The target is a thioredoxin domain-containing protein from the rosids, a group of flowering plants, and the sequence used here may cover just one domain of it. Its binding site is mostly helical, combining a largely hydrophobic stretch near the N-terminus with surfaces from later in the chain that carry several charged side chains.

Target sequence: MLNFVMMLIMYSVQRVVITLHHIIKGTVIHYFGFKHLSMGLCVTKPKTDGDDSDHNAEFADSNVIIINTKESWDQKLEEAKRDGKIVIANFSANWCGPCKMIAPFYCELSEKYPSLMFVVIDVDEMTDFSSSWDIKATPTFFFLRDGEQIDKLVGANKPELQKKIIALLDSTACDEK

The starting design is a 65-residue minibinder with two helices: PPLPGGGFTPEQREIIRELMENLRPLLEELIDIALGPFMSEEEREDFKTIFRWRYRRELRRLMRQ

The two are predicted to dock like this:
Amino acid sequence: MLNFVMMLIMYSVQRVVITLHHIIKGTVIHYFGFKHLSMGLCVTKPKTDGDDSDHNAEFADSNVIIINTKESWDQKLEEAKRDGKIVIANFSANWCGPCKMIAPFYCELSEKYPSLMFVVIDVDEMTDFSSSWDIKATPTFFFLRDGEQIDKLVGANKPELQKKIIALLDSTACDEK
Amino acid sequence: PPLPGGGFTPEQREIIRELMENLRPLLEELIDIALGPFMSEEEREDFKTIFRWRYRRELRRLMRQ
């Protein structure tokens, strides 16, 4: 009984320590990789398979809405229109390094600005839809009011993304209600 | 020993989740202390944004085992 309990506790501690090591190592690699990223976009899928992660894992536990179908896109645009929310649409690819590097900040922005609707679209799962938006590089961010594009940002540029969001909020707040 | 086919029970997973969520803010404070001499506040906040994001993802992976 005592040895069994000790082994269960030690197994649990070992799992936690290994997990923390992976988190810290991954954070260091991610931070310095993103800090030194020059262009922050992808045009062509690499010849070798990229990272195994998908949008469900990358954007889980955030306010980012994952769009998998044209029907869900239309539904969310109608929701945003009813609620008076500007939509930020992130066209992204699972194999795209810059897309992954900006994902933590996109998730954080979705939580910081609940008055905006943040969505992400997988350009490979929604190929025809993405072609109709003329997506030539990932990530590409569109800013939509009432379903109409009012601004666009190409590339994983965190300062510019945040600047554009703040400018939209200021224009809305500065308007006499 | 753990159950055959192996992982935590639902009750164990919930306890571990709560412990890990309580630990996260303490680790964020440690990051500020350790990196304070080397990084600006803005740089540390970017680092911690990535840390929190990866923390959530790795916790989910742990809970699925």

Nothing here was tested at the bench, so all structures and effects on binding are a model's predictions. Each variant makes one swap in the running best, initially the starting design, and is compared with it.

## Variant 1: Glu41→Asp

Problem: What is the predicted net effect on binding of Glu41→Asp?

Solution: No net effect is predicted. Binder position 41, in helix 2, makes no lasting contact with the target as either residue, and the swap shortens the side chain while keeping its charge. Elsewhere, binder Phe8 leaves target Tyr11 at no apparent cost. The starting design stays.

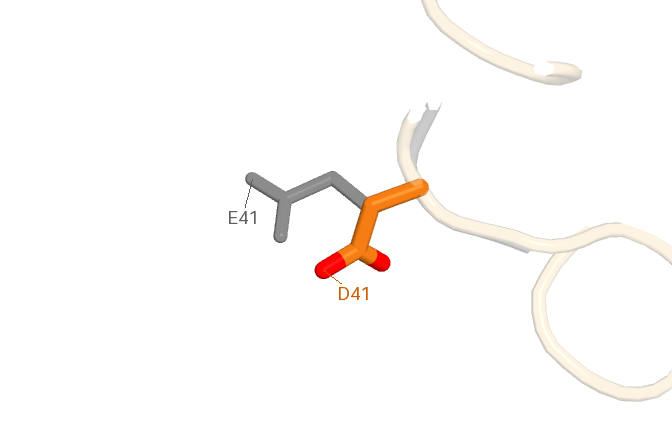
Glu41→Asp, with no target residue near enough to draw; close-ups show the old side chain in gray, the new in orange and target residues in blue. Dashes in these pictures mark polar contacts in a single prediction; some don't hold up in repeat predictions, and the text doesn't count them.

## Variant 2: Phe51→Tyr

Problem: True or false: Phe51→Tyr is predicted to make the binder weaker.

Solution: False; predicted binding barely shifts. In helix 2, binder Phe51 rests against target Ile23, and tyrosine keeps that contact while also reaching Ile24. Helix 1 gains contacts with target Leu8, Ser12 and Val16, while helix 2 loses those of Asp46 and Ile50 with target Phe105 and of Trp53 with target Ala103. These changes may cancel out, and Phe51 is kept.

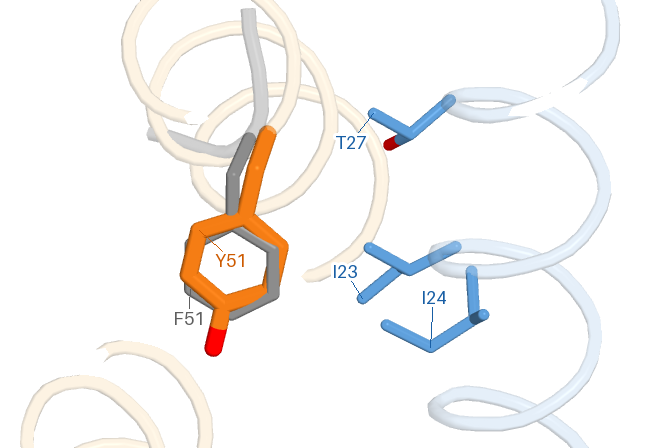
Phe51→Tyr beside target Ile23, Ile24 and Thr27.

## Variant 3: Asp46→Lys

Problem: Say whether Asp46→Lys is expected to hurt or help binding.

Solution: It hurts predicted binding badly. Binder Asp46, in helix 2, lies against target Phe105 and forms a salt bridge with target Lys158. With lysine, the model cannot place the binder confidently. A likely reason is that an attraction has been replaced by two positive charges facing each other. The swap is dropped.

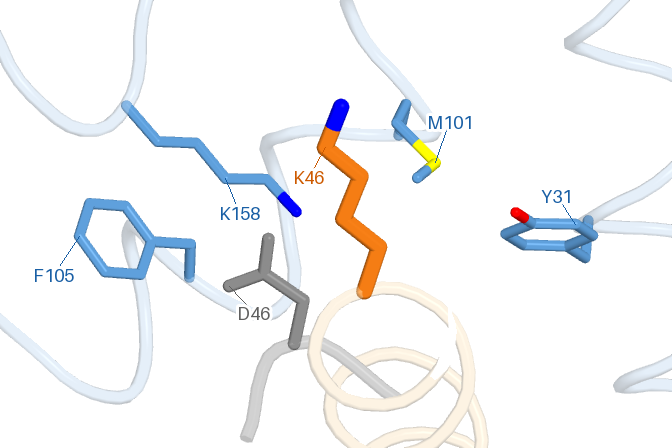
Asp46→Lys with target Tyr31, Met101, Phe105 and Lys158.

## Variant 4: Ile50→Asn

Problem: Tag the predicted binding of the Ile50→Asn variant as better, worse or a tie.

Solution: Worse, by a wide margin in the prediction. Binder Ile50, in helix 2, nestles among target Thr27, His30, Tyr31, Pro104 and Phe105. The asparagine variant yields no reliable bound arrangement. Burying an amide is costly unless it finds hydrogen-bond partners, and this largely nonpolar pocket probably serves it poorly. Ile50 stays.

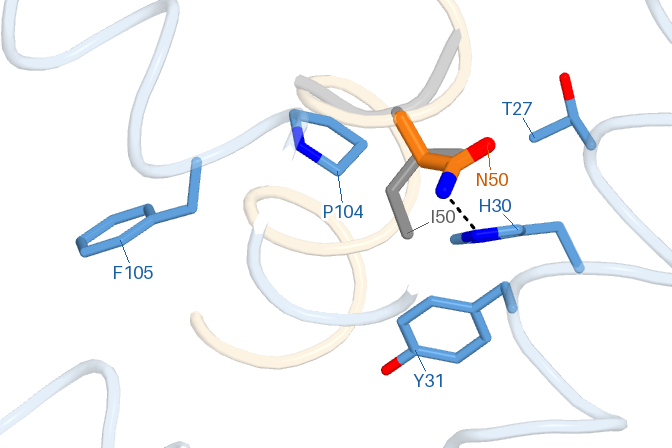
Ile50→Asn amid target Thr27, His30, Tyr31, Pro104 and Phe105.

## Variant 5: Arg60→Ser

Problem: Does the Arg60→Ser variant gain or lose predicted affinity?

Solution: Neither; computed affinity is about the same. Late in helix 2, binder Arg60 leans on Ala60 in a target loop, whereas serine only grazes target Asp61. Giving up both length and charge costs little, suggesting that the original contact is peripheral. The running best is unchanged.

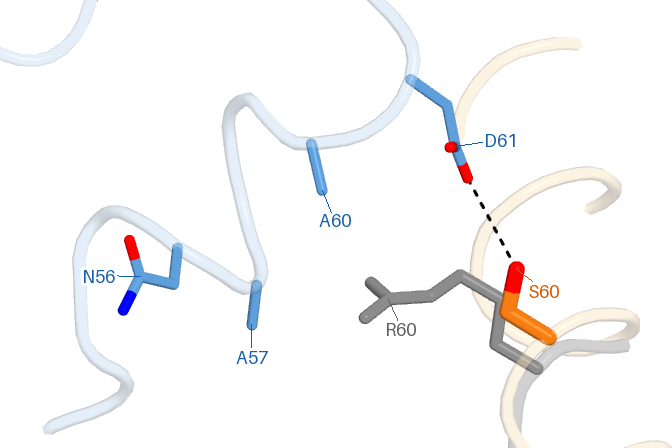
Arg60→Ser near target Asn56, Ala57, Ala60 and Asp61.

## Variant 6: Leu62→Ile

Problem: Is predicted binding enhanced by Leu62→Ile?

Solution: Yes, the model finds it enhanced. Near the end of helix 2, binder Leu62 touches target Arg15, while isoleucine meets Thr19 instead. Binder Leu27 also gains a contact with target Leu20, and binder Glu58 with target His22. Isoleucine is the same size as leucine but branches nearer the backbone, which may let the binder settle more closely along this target helix. This variant becomes the running best.

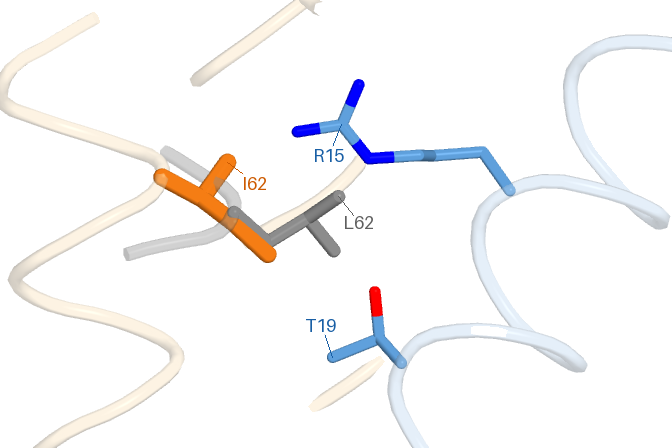
Leu62→Ile beside target Arg15 and Thr19.

## Variant 7: Arg56→Trp

Problem: What is the net effect on modelled binding when the running best takes Arg56→Trp?

Solution: A large net loss is predicted. Binder Arg56, in helix 2, forms a salt bridge with target Glu111 and a hydrogen bond to the backbone of target Asp61. Tryptophan holds no persistent contact. Binder Arg60 picks up Asp61, but contacts with target Phe105 and His22 slip away. This acidic patch appears to need a flexible, positive side chain, which a neutral ring cannot mimic. Arg56 stays.

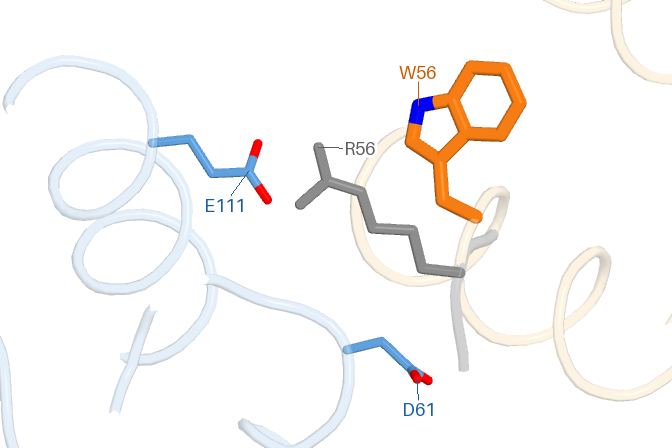
Arg56→Trp with target Asp61 and Glu111.

## Variant 8: Phe8→Leu

Problem: True or false: Phe8→Leu weakens predicted binding.

Solution: False; modelled binding hardly moves. In the running best, Phe8 in the binder's opening loop lies against target Tyr11 and Arg15, and leucine touches the same residues. An aliphatic side chain seems to serve as well as a ring here. The swap is not carried forward.

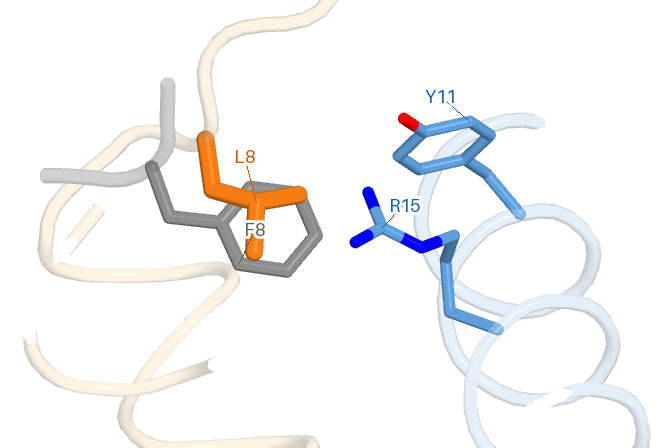
Phe8→Leu against target Tyr11 and Arg15.

## Variant 9: Asp46→Arg

Problem: Say whether Asp46→Arg hurts or helps binding in the model.

Solution: It hurts predicted binding severely. Binder Asp46 now touches target Tyr31 as well as Phe105, and still pairs with Lys158. Arginine merely brushes Tyr31, and nearby binder Thr49 loses its hold on target Phe105 and Glu108, hydrogen bond included. Together with the lysine variant, this suggests that a long, positive side chain is ill suited to a place beside Lys158. Asp46 stays.

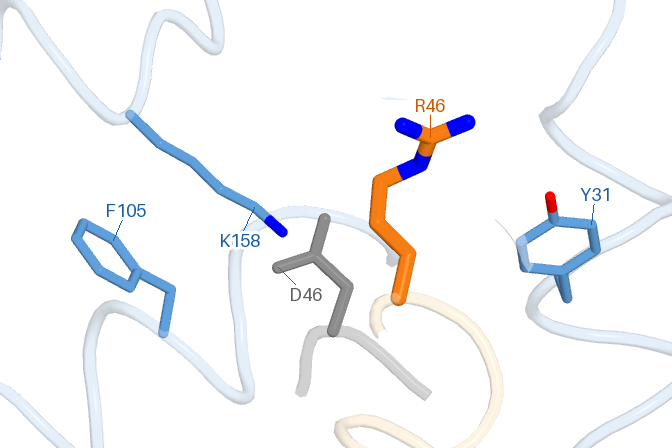
Asp46→Arg with target Tyr31, Phe105 and Lys158.

## Variant 10: Met20→Leu

Problem: Tag the Met20→Leu variant's expected binding as better, worse or a tie.

Solution: Worse, the model predicts. Binder Met20, in helix 1, spans target Val16 and Leu20. Leucine keeps only the contact with target Leu20, and binder Ile62 parts from target Thr19. Both side chains are hydrophobic, so the difference probably lies in methionine's longer, unbranched reach. The swap is dropped.

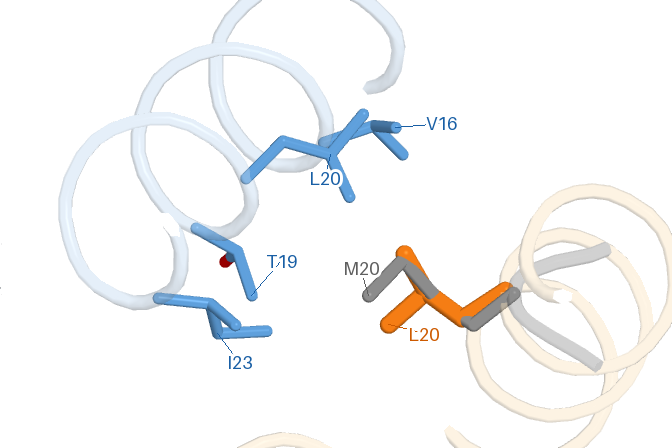
Met20→Leu near target Val16, Thr19, Leu20 and Ile23.

## Variant 11: Leu26→Gln

Problem: Does the Leu26→Gln variant gain or lose computed affinity?

Solution: Neither; predicted affinity is essentially unchanged. Binder position 26, in helix 1, has no regular partner on the target before or after. A polar side chain is tolerated here, in contrast to asparagine at position 50, presumably because it lies outside the interface. Leu26 is kept.

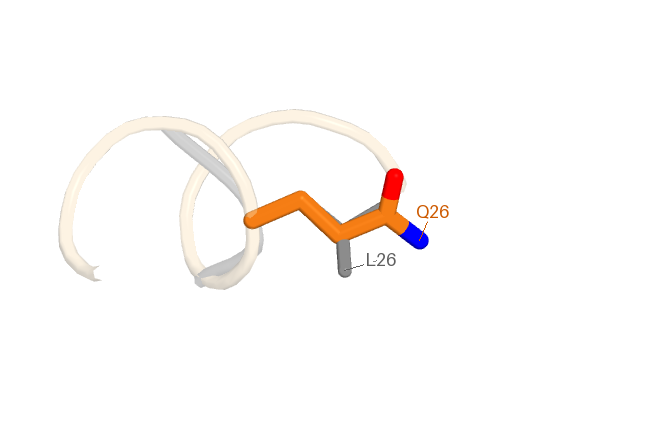
Leu26→Gln, with no target residue close enough to show.

## Variant 12: Pro37→Gly

Problem: Is binding expected to be enhanced by Pro37→Gly?

Solution: No, predicted binding is essentially unaltered. Position 37 lies in the loop between the binder's helices, and neither rigid proline nor flexible glycine engages the target. Elsewhere, the backbone of binder Gly6 gains a hydrogen bond to target Arg15 and binder Phe8 reaches target Ser12, without evident benefit. The running best stands.

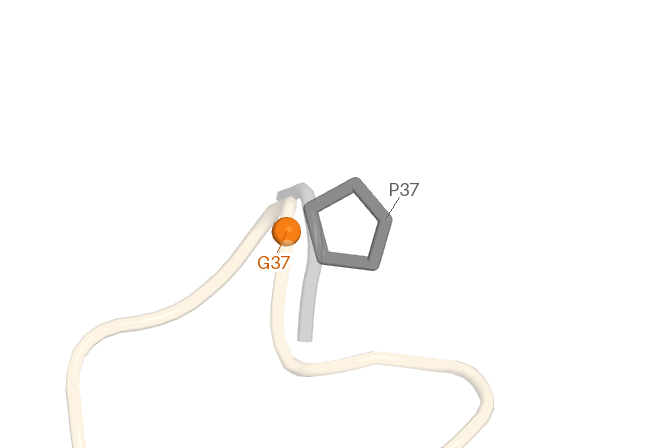
Pro37→Gly, with no target residue within drawing range.

## Variant 13: Arg54→Lys

Problem: What net effect on binding is predicted for Arg54→Lys?

Solution: A net loss in predicted binding. Binder Arg54, in helix 2, lies across target Gly26 and Thr27, while lysine touches only Gly26. Binder Asp46, Thr49 and Ile50 also lose target Phe105. Since the charge is preserved, arginine's advantage probably comes from its broad, flat guanidinium group covering the surface that glycine leaves open. Arg54 stays.

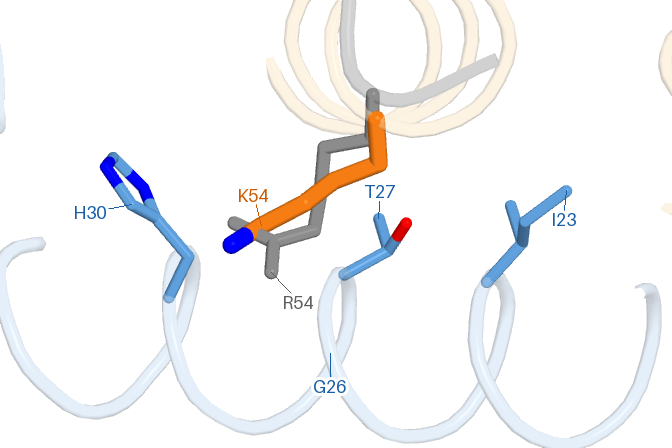
Arg54→Lys over target Ile23, Gly26, Thr27 and His30.

## Variant 14: Thr49→Met

Problem: True or false: the model makes the Thr49→Met variant a weaker binder.

Solution: True, it is predicted to be weaker. Binder Thr49, in helix 2, sits against target Pro104, Phe105 and Glu108, and hydrogen-bonds to Glu108. Methionine keeps these neighbours and adds target Phe34, but the hydrogen bond goes, and binder Asp46 and Ile50 separate from Phe105. The added nonpolar contact apparently cannot make up for a compact side chain with a hydroxyl. The swap is dropped.

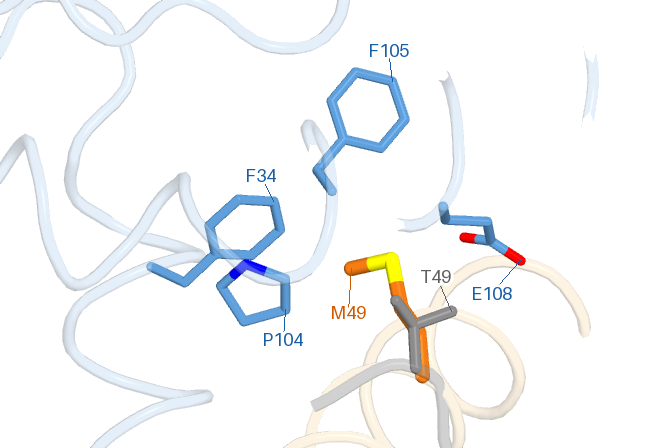
Thr49→Met with target Phe34, Pro104, Phe105 and Glu108.

## Variant 15: Ile50→His

Problem: Say whether Ile50→His should hurt or help binding, according to the model.

Solution: It hurts predicted binding greatly. Binder Ile50 fills the pocket between target Thr27, His30, Tyr31, Pro104 and Phe105, and with histidine the binding mode becomes too uncertain to read. Histidine and asparagine differ in size but share polarity, which points to a preference for a nonpolar side chain, though shape may matter too. Ile50 stays.

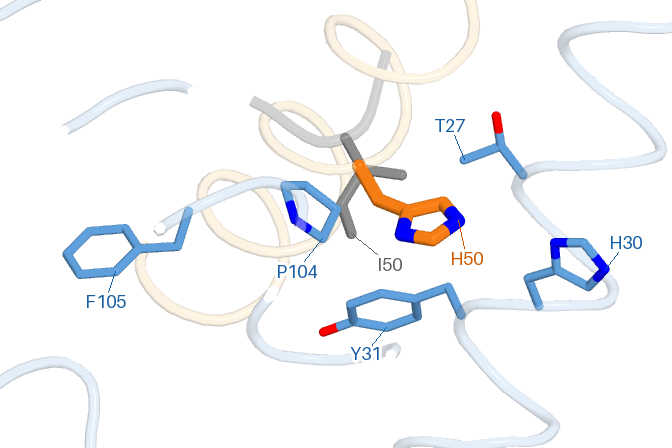
Ile50→His among target Thr27, His30, Tyr31, Pro104 and Phe105.

## Variant 16: Trp53→Val

Problem: Tag the modelled binding of the Trp53→Val variant as better, worse or a tie.

Solution: Far worse, as predicted by the model. Binder Trp53, in helix 2, contacts target His30, Glu58, Ala103, Pro104 and Cys107, and hydrogen-bonds to the backbone of target Glu58. Valine retains only Pro104. Binder Arg60 gains target Asp61, but binder Asp46 and Ile50 lose target Phe105. Valine is hydrophobic too, so the likely deficits are bulk and the ring's NH donor. Trp53 is kept.

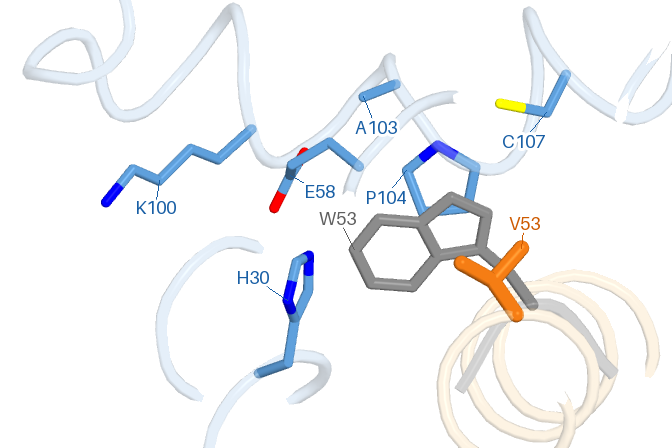
Trp53→Val with target His30, Glu58, Lys100, Ala103, Pro104 and Cys107.

## Variant 17: Leu59→Phe

Problem: Does the Leu59→Phe variant gain or lose affinity in the model?

Solution: It gains predicted affinity. Neither residue at binder position 59, in helix 2, stays in touch with the target. Elsewhere, binder Glu11 gains target Leu8, while binder Met20 loses target Leu20. These contacts do not explain the gain; the larger ring might alter packing within the binder, but that is conjecture. This variant becomes the running best.

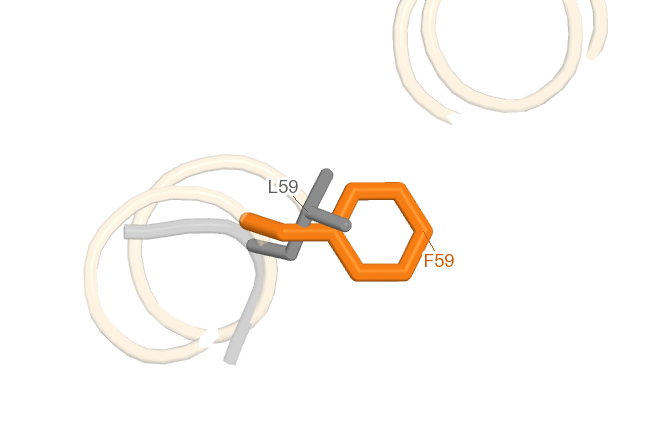
Leu59→Phe, with no target residue near enough to appear.

## What the target wants

The overall best design carries Leu62→Ile and Leu59→Phe, and its predicted binding is far better than that of the start, with a confidently modelled interface.

Final sequence: PPLPGGGFTPEQREIIRELMENLRPLLEELIDIALGPFMSEEEREDFKTIFRWRYRREFRRIMRQ

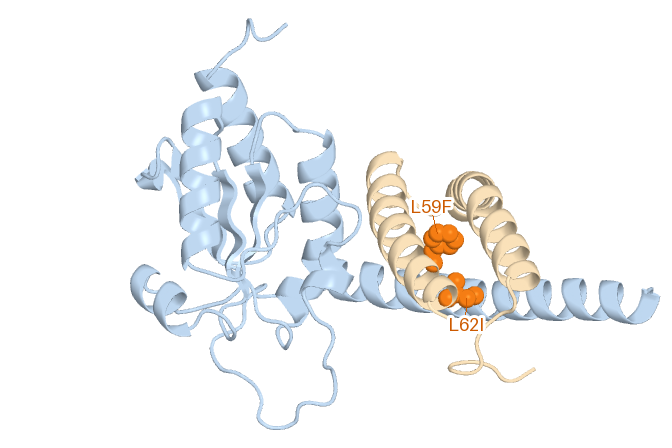
The whole final complex, with the target in pale blue, the binder in pale orange and the side chains that differ from the start as orange spheres.

The predictions favor an interface built on the binder's helix 2. Its core is nonpolar Ile50, set between target Tyr31, Pro104 and Phe105, and large Trp53, which both packs and donates a hydrogen bond. Around them the model prefers acidic Asp46 facing target Lys158, positive Arg56 facing target Glu111, the hydroxyl of Thr49 facing target Glu108, and arginine over lysine at position 54. In helix 1, methionine does better than leucine at position 20, against target Val16.

Isoleucine at binder position 62 and phenylalanine at 59 are also favored, possibly through indirect effects: Ile62 is back against target Arg15 in the final model, and Phe59 has no lasting target contact. Binder positions 8, 26, 37, 41, 51 and 60 each tolerate the swap tried, with no predicted gain.

The predictions argue most strongly against a positive charge at binder position 46, a polar side chain at 50, a small one at 53, and a neutral aromatic ring in place of Arg56.